Designing an antibody Fv against ribonuclease P protein component 2

The target is ribonuclease P protein component 2 from Euryarchaeota: MKNLPSSLRERKRYVAFEVLSAEKISRSELINEILASASSLLGDVGANLCNLWVLNFDGKRGVLRCAHDRVSMVRAALATINRVQGVRVGIHVLGTSGTVKKITETFMIQVDHTP

The starting Fv, numbered sequentially along each of its VH and VL chains: VH: EVQLVQSGPEVKKPGASIKVSCRASGYTLGYYSITWVRQAPGQGLEWMGWIFIGLRMTNSAQKFQGRVTMTTDTSTSTAYMEVRSLRSDDTAVYYCARGGLMDDDDDTPDYWGQGTLVTVSS VL: DIVMTQSPLSLPVTLGQPASISCRSSRGPVGEMMPFLINWFQQRPGQSPRRLIHNVSNRDSGVPDRFSGSGSRTDFTLKISRVEAEDVGVYYCMQNFEDPRTFGQGTKVEIK

In silico complex, binder last:
Amino acid sequence: MKNLPSSLRERKRYVAFEVLSAEKISRSELINEILASASSLLGDVGANLCNLWVLNFDGKRGVLRCAHDRVSMVRAALATINRVQGVRVGIHVLGTSGTVKKITETFMIQVDHTP
Amino acid sequence: EVQLVQSGPEVKKPGASIKVSCRASGYTLGYYSITWVRQAPGQGLEWMGWIFIGLRMTNSAQKFQGRVTMTTDTSTSTAYMEVRSLRSDDTAVYYCARGGLMDDDDDTPDYWGQGTLVTVSS
Amino acid sequence: DIVMTQSPLSLPVTLGQPASISCRSSRGPVGEMMPFLINWFQQRPGQSPRRLIHNVSNRDSGVPDRFSGSGSRTDFTLKISRVEAEDVGVYYCMQNFEDPRTFGQGTKVEIK
């Protein structure tokens, strides 16, 4: 646990997503495009209030975190993205959750097909 | 309490493979990533990659792609990292580490295994 | 890959005196809204690494308050306000922005 109790930390929502693309996309390029889309849609202040960060990303699938009351705005920002650094993409939201535990159990949990 | 216990030291010949195990206890393996880091003798830390089995995701540094495979066995709470086509410059201590809590927006290693020395010599 | 450069690589320090370790990244963040997040690790002799600081300045639980982190964009610093004997070891910064994640070369702190 951090130095602050959980009741004092910012409340968060998690968004699982998949990038539909012919090529794998780098994490930093994806983060840049998501933030640019949010700023274009909401202005710099609105984008900052989303408190966006991409947690894990393997070039195709990932999880991002945002402020708990900004999920709709984040989904809209993702929906407007059609290119990342010149590569044509589509971003598909797989699910949202208030915890990473729930998102792995409810929306993305799938044990490796080959044990 | 969170613990990561790794397999013991091994000596291998060039061209062989090694599979290092990392048994996790004190938490649910599928809700955190496992990161693999190595350290050559007298050298610094080198990030190799991570696996997040609950999200069915993995990623590795390009220098290891094609010869490193990361897997898990959730029934035994054990993560594995296999390095194929070993070379003498793969001699290192290999660490597994749990990624940070994703709830805290930090996926960097917070609990580390004791390390596994792998020596590659002819 | 993002290269993390630490300075100094060797840091002999008198007990009770401050120590400061610099970490610089080869690339900065794109735009003002993308934080470039740095983590700091301590490796005592013969031990596994231990995370001290996450996200630039946040001390992990159980880390003494004599450790502090700061910095922004490409320049980051770990400070030990009063070095104690248990602080001997090698300190690494690590960037949390791009895969592959990368560590600095390490700074060896010794008591002189």

All structures and effects here are model-based predictions, untested by experiment.

Problem: If VH Met57→Ser/VL Met33→Arg/VL Pro35→Trp were adopted, would it be worth keeping for binding?

Solution: No, predicted binding declines sharply. VH Met57 lies across target Asn56, Asp58, Arg61 and Gly62, whereas the short serine retains only Asp58. VL Arg33 forms a salt bridge with target Asp44, but VL Trp35 merely grazes target Trp53, where proline sat snugly. Lost packing may outweigh the new charge pair. The starting design remains the current lead.

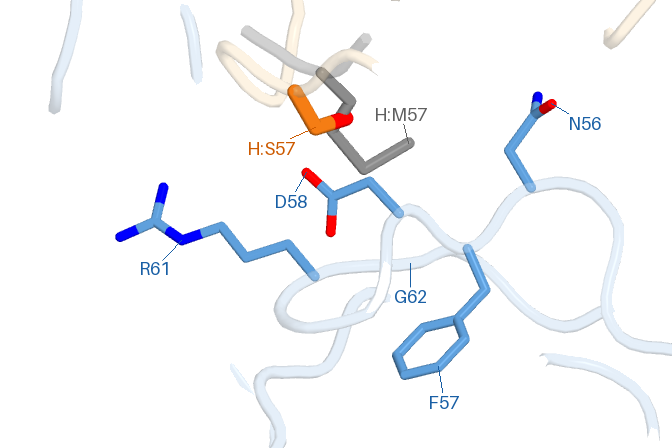
VH Met57→Ser near target Asn56, Asp58 and Arg61, with the old side chain gray, the new one orange and target residues blue. Dashes in these pictures mark polar contacts in a single prediction; the text goes by what most predictions agree on, which may be fewer bonds.

Problem: Is VH Asp103→Tyr/VL Val30→Gln/VL Glu98→Tyr a gain, a loss or neutral for binding?

Solution: A large predicted loss. In the current lead, VH Asp103 makes a backbone hydrogen bond to target Tyr14, VL Val30 rests against target Asn32, and VL Glu98 hydrogen-bonds to target Arg27 and Ser28. The variant cannot be placed reliably, so the cause is unclear.

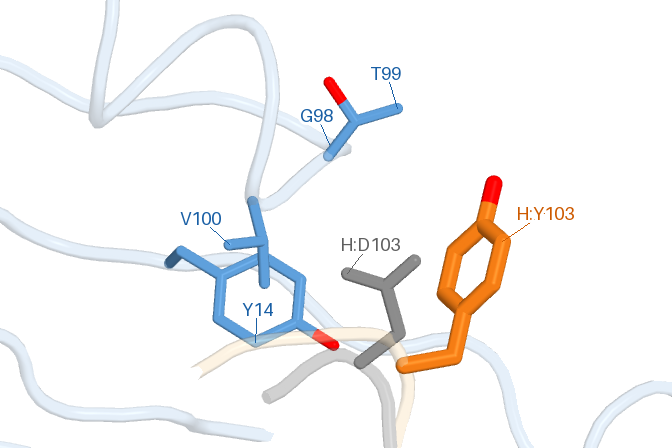
VH Asp103→Tyr near target Tyr14 and Val100.

Problem: Would VH Ile53→Tyr/VH Leu55→Ile/VH Asp105→Lys bind more weakly than the current lead, or more strongly?

Solution: Probably neither; the predictions are roughly equal. VH position 53 has no lasting target contact either way. VH Ile55 stays hydrophobic and beside target Val63, exchanging target Thr104 for Asn56 and Phe107. VH Lys105 gives up a salt bridge with target Arg65 and leans on target Trp53. These changes may offset one another, and the current lead stays.

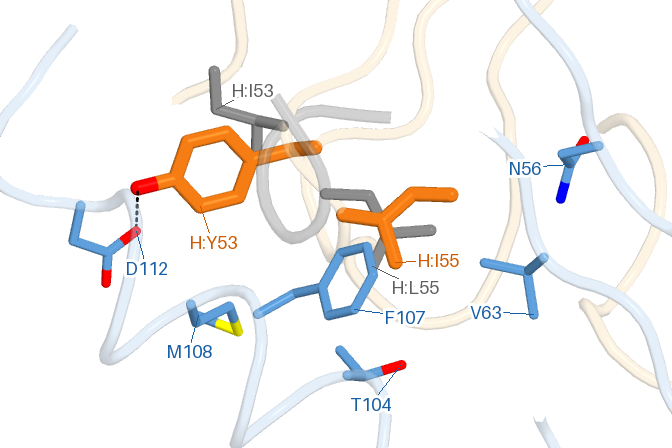
VH Leu55→Ile/VH Ile53→Tyr with target Asn56, Val63, Thr104 and Phe107.

Problem: Does VH Thr58→Lys/VH Leu101→Ile/VH Asp104→Trp make the Fv bind better?

Solution: Yes, predicted binding goes up, and this becomes the current lead. VH Lys58 only brushes target Asp58, as threonine did. In CDR-H3, Ile101 comes just within reach of target Leu55 and Asn56, and Trp104 adds a light touch on target Lys12 to that on Tyr14. The indole may cover more surface, but such faint contacts do not single out any substitution.

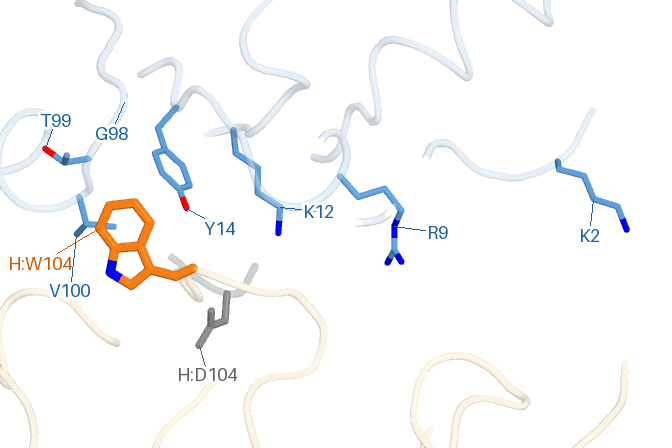
VH Asp104→Trp near target Lys12 and Tyr14.

Problem: Would VH Gly30→Thr/VH Tyr31→Asn/VH Leu55→Lys be worth keeping?

Solution: No, predicted binding falls steeply, and no dependable complex emerges. In the current lead, VH Gly30 skims target Thr104, VH Tyr31 covers target Val100 and Lys101, and VH Leu55 meets target Val63 and Thr104. A smaller amide and a charged lysine plausibly suit this largely nonpolar patch poorly.

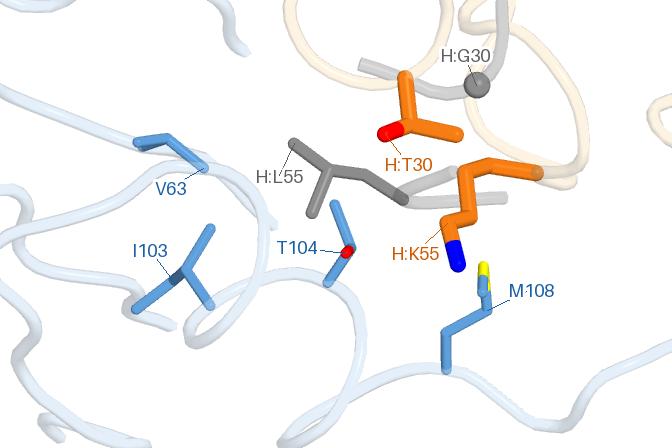
VH Leu55→Lys/VH Gly30→Thr laid onto the earlier design's pose, near target Val63 and Thr104.

Problem: How should VH Ile53→Leu be labelled: gain, loss or neutral?

Solution: Neutral in the prediction, so the current lead is unchanged. Neither isomer engages the target consistently. The backbone hydrogen bond from VH Asp103 to target Tyr14 disappears, which suggests that it is dispensable.

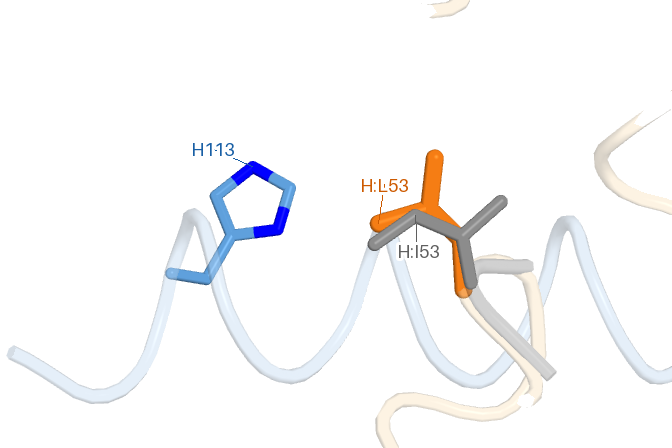
VH Ile53→Leu with target His113.

Problem: Would VH Trp50→Arg/VH Lys58→Asn/VL Phe97→Glu bind more weakly or more strongly?

Solution: Much more weakly, the model predicts, and its placement is uncertain. In the current lead, VH Trp50 lies against target Asp58, which VH Lys58 brushes, and VL Phe97 makes a backbone hydrogen bond to target Arg27. Replacing both aromatic rings with charged groups may remove support for the interface, though the effects cannot be separated.

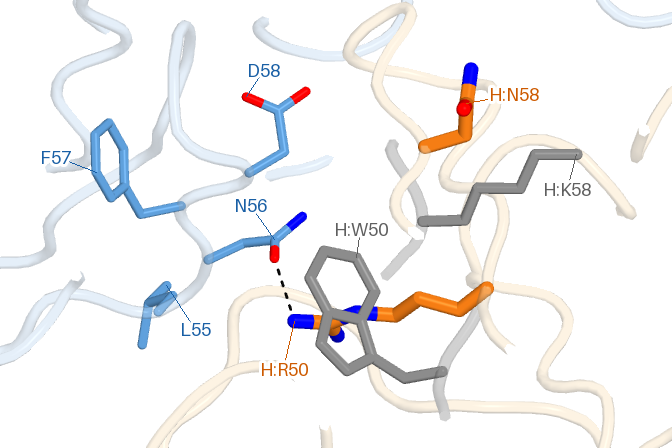
VH Trp50→Arg/VH Lys58→Asn near target Asn56, Phe57 and Asp58.

Problem: Does VH Asp103→Leu/VL Pro35→Leu/VL Arg101→Gly improve binding?

Solution: No, it is predicted to bind worse. VH Leu103 loses the bond to target Tyr14, and VL Leu35 has a looser hold on target Trp53 than proline. VL Gly101 removes a positive charge near target Arg27, which ought to ease repulsion. However, the Fv shifts on the target, and new links from VH Tyr31 to target Glu105 and VH Asp107 to target Arg9 apparently fail to compensate.

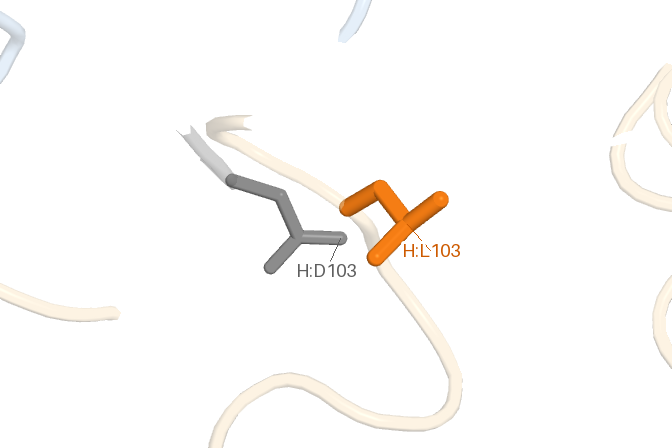
VH Asp103→Leu, with no target residue close enough to be drawn.

Problem: If VH Gly100→Asn/VL Met34→Phe/VL Glu98→Val were adopted, would binding benefit?

Solution: No, predicted binding drops heavily, with no trustworthy structure to inspect. VH Gly100 makes no regular target contact in the current lead, while flexible VL Met34 fits against target Ile31 and Trp53, where a rigid ring might not. Valine also lacks the carboxylate with which VL Glu98 hydrogen-bonds to target Ser28.

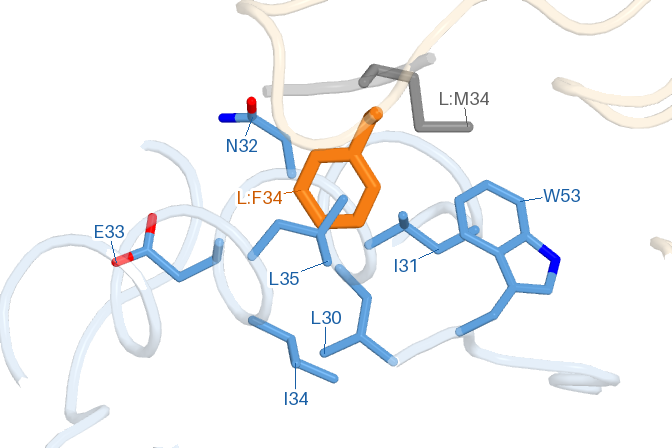
VL Met34→Phe laid onto the earlier design's pose, near target Ile31, Asn32 and Trp53.

Problem: Is VH Gly54→Asp a gain, a loss or neutral?

Solution: A predicted loss. This CDR-H2 glycine lightly touches target Thr104 and Met108, and aspartate keeps only Thr104. The VH Asp103 bond to target Tyr14 also goes, but that was harmless with VH Ile53→Leu. More likely, the loop prefers glycine's flexibility or the site dislikes a negative charge.

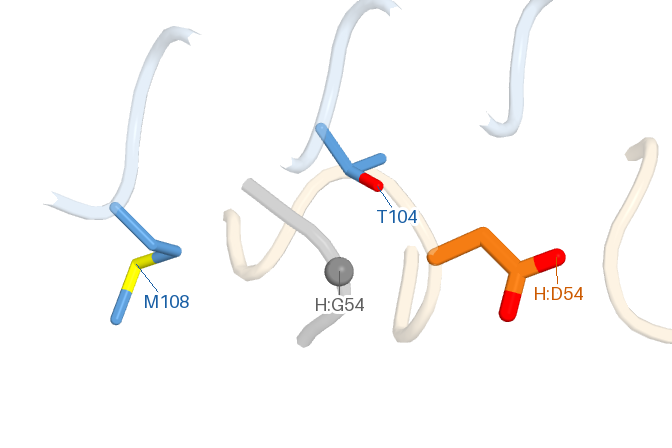
VH Gly54→Asp beside target Thr104 and Met108.

Problem: Would VL Glu98→Asp bind more weakly than the current lead, or more strongly?

Solution: More strongly, most likely, and on that prediction it becomes the current lead. Aspartate keeps the hydrogen bonds to target Ser28, nestles against it and also bonds to the target Arg27 backbone. The Fv shifts, adding hydrogen bonds from VL Arg27 to target Ser28 and from the VL Val30 backbone to target Asn32, while VL Phe97 reaches target Ile31. The shorter acid seems to draw VL closer to this helix.

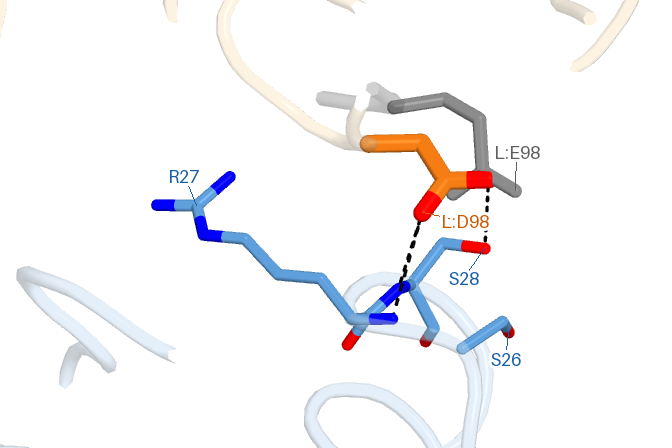
VL Glu98→Asp beside target Ser26, Arg27 and Ser28.

Problem: Does VH Leu55→Phe make the Fv bind better?

Solution: No, predicted binding is far worse. The ring keeps target Val63 and Thr104 and adds Ile103, but across the interface VL Val30 loses its bond to target Asn32 and VL Phe97 leaves target Ile31. Since isoleucine was tolerated here in combination, the larger ring may be levering the Fv out of position.

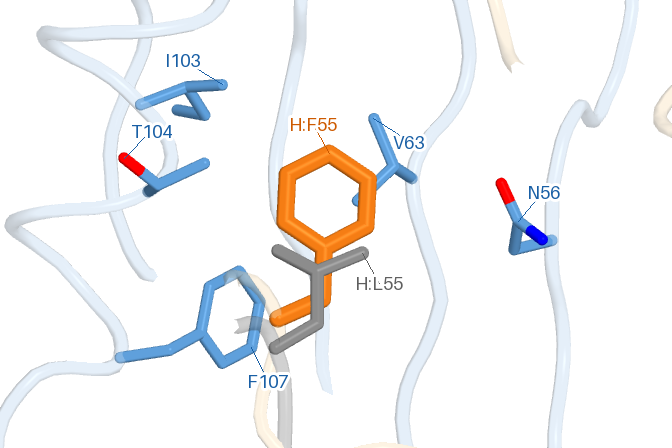
VH Leu55→Phe among target Val63, Ile103, Thr104 and Phe107.

Problem: Would VL Asp99→Thr be worth keeping for binding?

Solution: No, predicted binding declines markedly. VL Asp99 only skims target Arg27 and Phe57, and threonine engages neither. VL Asp98 also loses its bond to the target Arg27 backbone, and VH Trp50 parts from target Asn56. The acid may steady CDR-L3 and offset the nearby positive charge, mattering more than its slight contacts suggest.

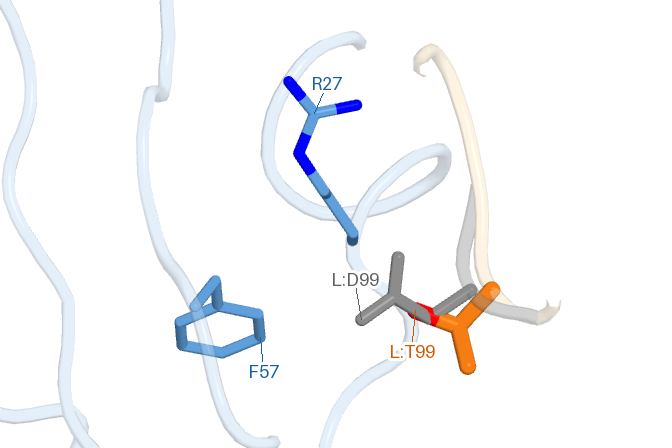
VL Asp99→Thr near target Arg27 and Phe57.

Problem: Should VH Arg56→Phe be labelled a gain, a loss or neutral?

Solution: A large predicted loss. Arginine lies along target Val111 and forms a salt bridge with target Asp112, while phenylalanine settles against target Met108 and Ile109. New CDR-H3 links to target Tyr14 and Arg65 do not rescue it. The site may need a flexible, positive side chain.

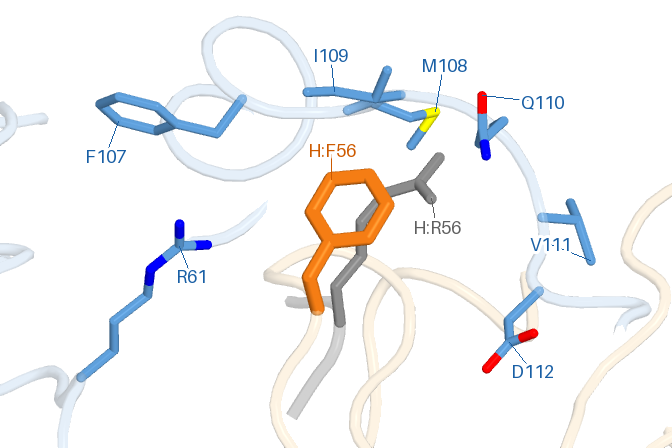
VH Arg56→Phe near target Met108, Ile109, Val111 and Asp112.

Problem: Would VH Arg56→Lys bind more weakly or more strongly?

Solution: Probably neither; predicted binding is about equal, and arginine stays. Lysine keeps target Val111 and gains a backbone hydrogen bond to target Arg61, but makes no salt bridge with target Asp112. That particular pairing therefore looks less important than a long, basic side chain.

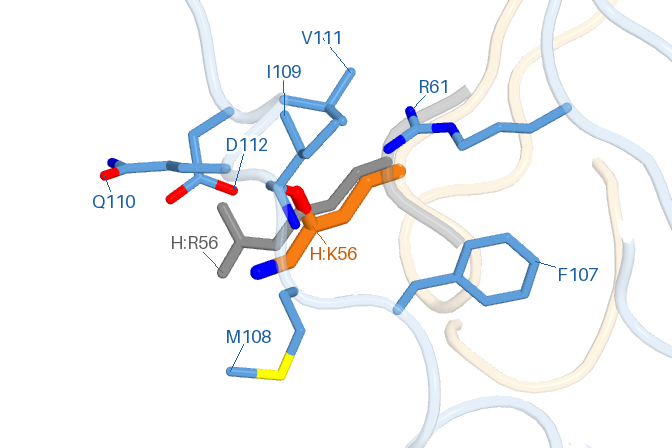
VH Arg56→Lys near target Arg61, Val111 and Asp112.

Problem: Does VL Phe97→Tyr improve binding?

Solution: No, it is predicted to bind worse. Tyrosine retains the backbone bond to target Arg27 and the contacts with target Ser28 and Ile31. Target Asn32, however, loses both the ring and its bond to VL Val30. The added hydroxyl may disturb a close fit against this helix.

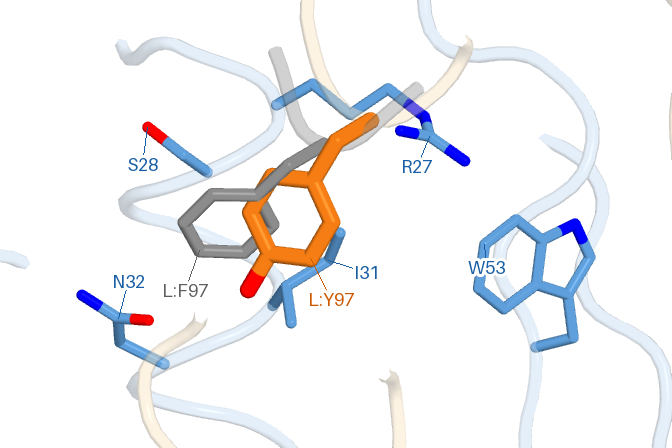
VL Phe97→Tyr among target Arg27, Ser28, Ile31 and Asn32.

Problem: If VL Glu32→Arg/VL Pro35→Arg/VL Leu37→Tyr were adopted, would it be worth keeping?

Solution: Yes, predicted binding improves, and it becomes the current lead. VL Glu32 had no stable partner, whereas arginine forms a salt bridge with target Asp44. VL Arg35 lightly touches target Asn51 as well as Trp53, and VL Tyr37 lies against target Trp53 as leucine did. The charge reversal is an appealing explanation, but no variant isolates it.

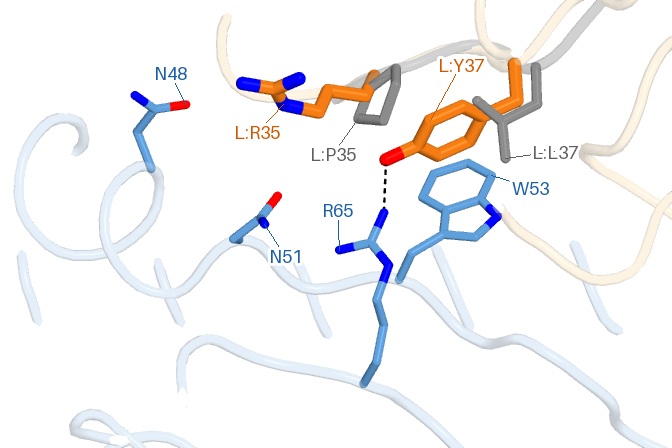
VL Leu37→Tyr/VL Pro35→Arg near target Asn48, Asn51 and Trp53.

The best design overall is predicted to bind far better than the start. It carries VH Thr58→Lys/Leu101→Ile/Asp104→Trp and VL Glu32→Arg/Pro35→Arg/Leu37→Tyr/Glu98→Asp.

Its sequences are: VH: EVQLVQSGPEVKKPGASIKVSCRASGYTLGYYSITWVRQAPGQGLEWMGWIFIGLRMKNSAQKFQGRVTMTTDTSTSTAYMEVRSLRSDDTAVYYCARGGIMDWDDDTPDYWGQGTLVTVSS VL: DIVMTQSPLSLPVTLGQPASISCRSSRGPVGRMMRFYINWFQQRPGQSPRRLIHNVSNRDSGVPDRFSGSGSRTDFTLKISRVEAEDVGVYYCMQNFDDPRTFGQGTKVEIK

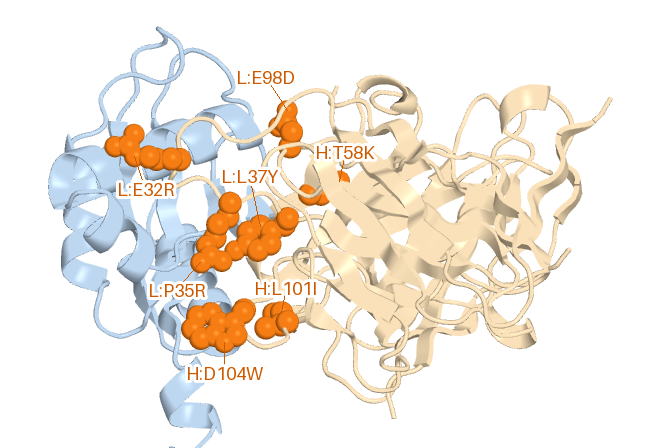
The whole final complex, with the target pale blue, the binder pale orange and side chains that differ from the start as orange spheres.

Against the target helix bearing Arg27, Ser28, Ile31 and Asn32, the predictions favor a close-fitting CDR-L3: phenylalanine at VL 97, a short acid at VL 98 and aspartate retained at VL 99. In CDR-L1, the best design pairs VL Arg32 with target Asp44 and sets VL Tyr37 against target Trp53, though these were only tried together.

On the VH side, the predictions favor a branched aliphatic residue at 55 against target Val63 and Thr104, glycine at 54, and arginine or lysine at 56. VH Trp50 and Met57 cover the target stretch from Asn56 to Gly62, and both were replaced only in combinations that fared badly. VH Ile101 and Trp104, introduced together with VH Lys58, extend the final interface to target Val100, Glu10 and Lys12.

The predictions argue against phenylalanine at VH 55 or 56, an acid at VH 54, tyrosine at VL 97 and threonine at VL 99. A new contact or salt bridge is no guarantee of better predicted binding, especially when existing contacts are lost in exchange.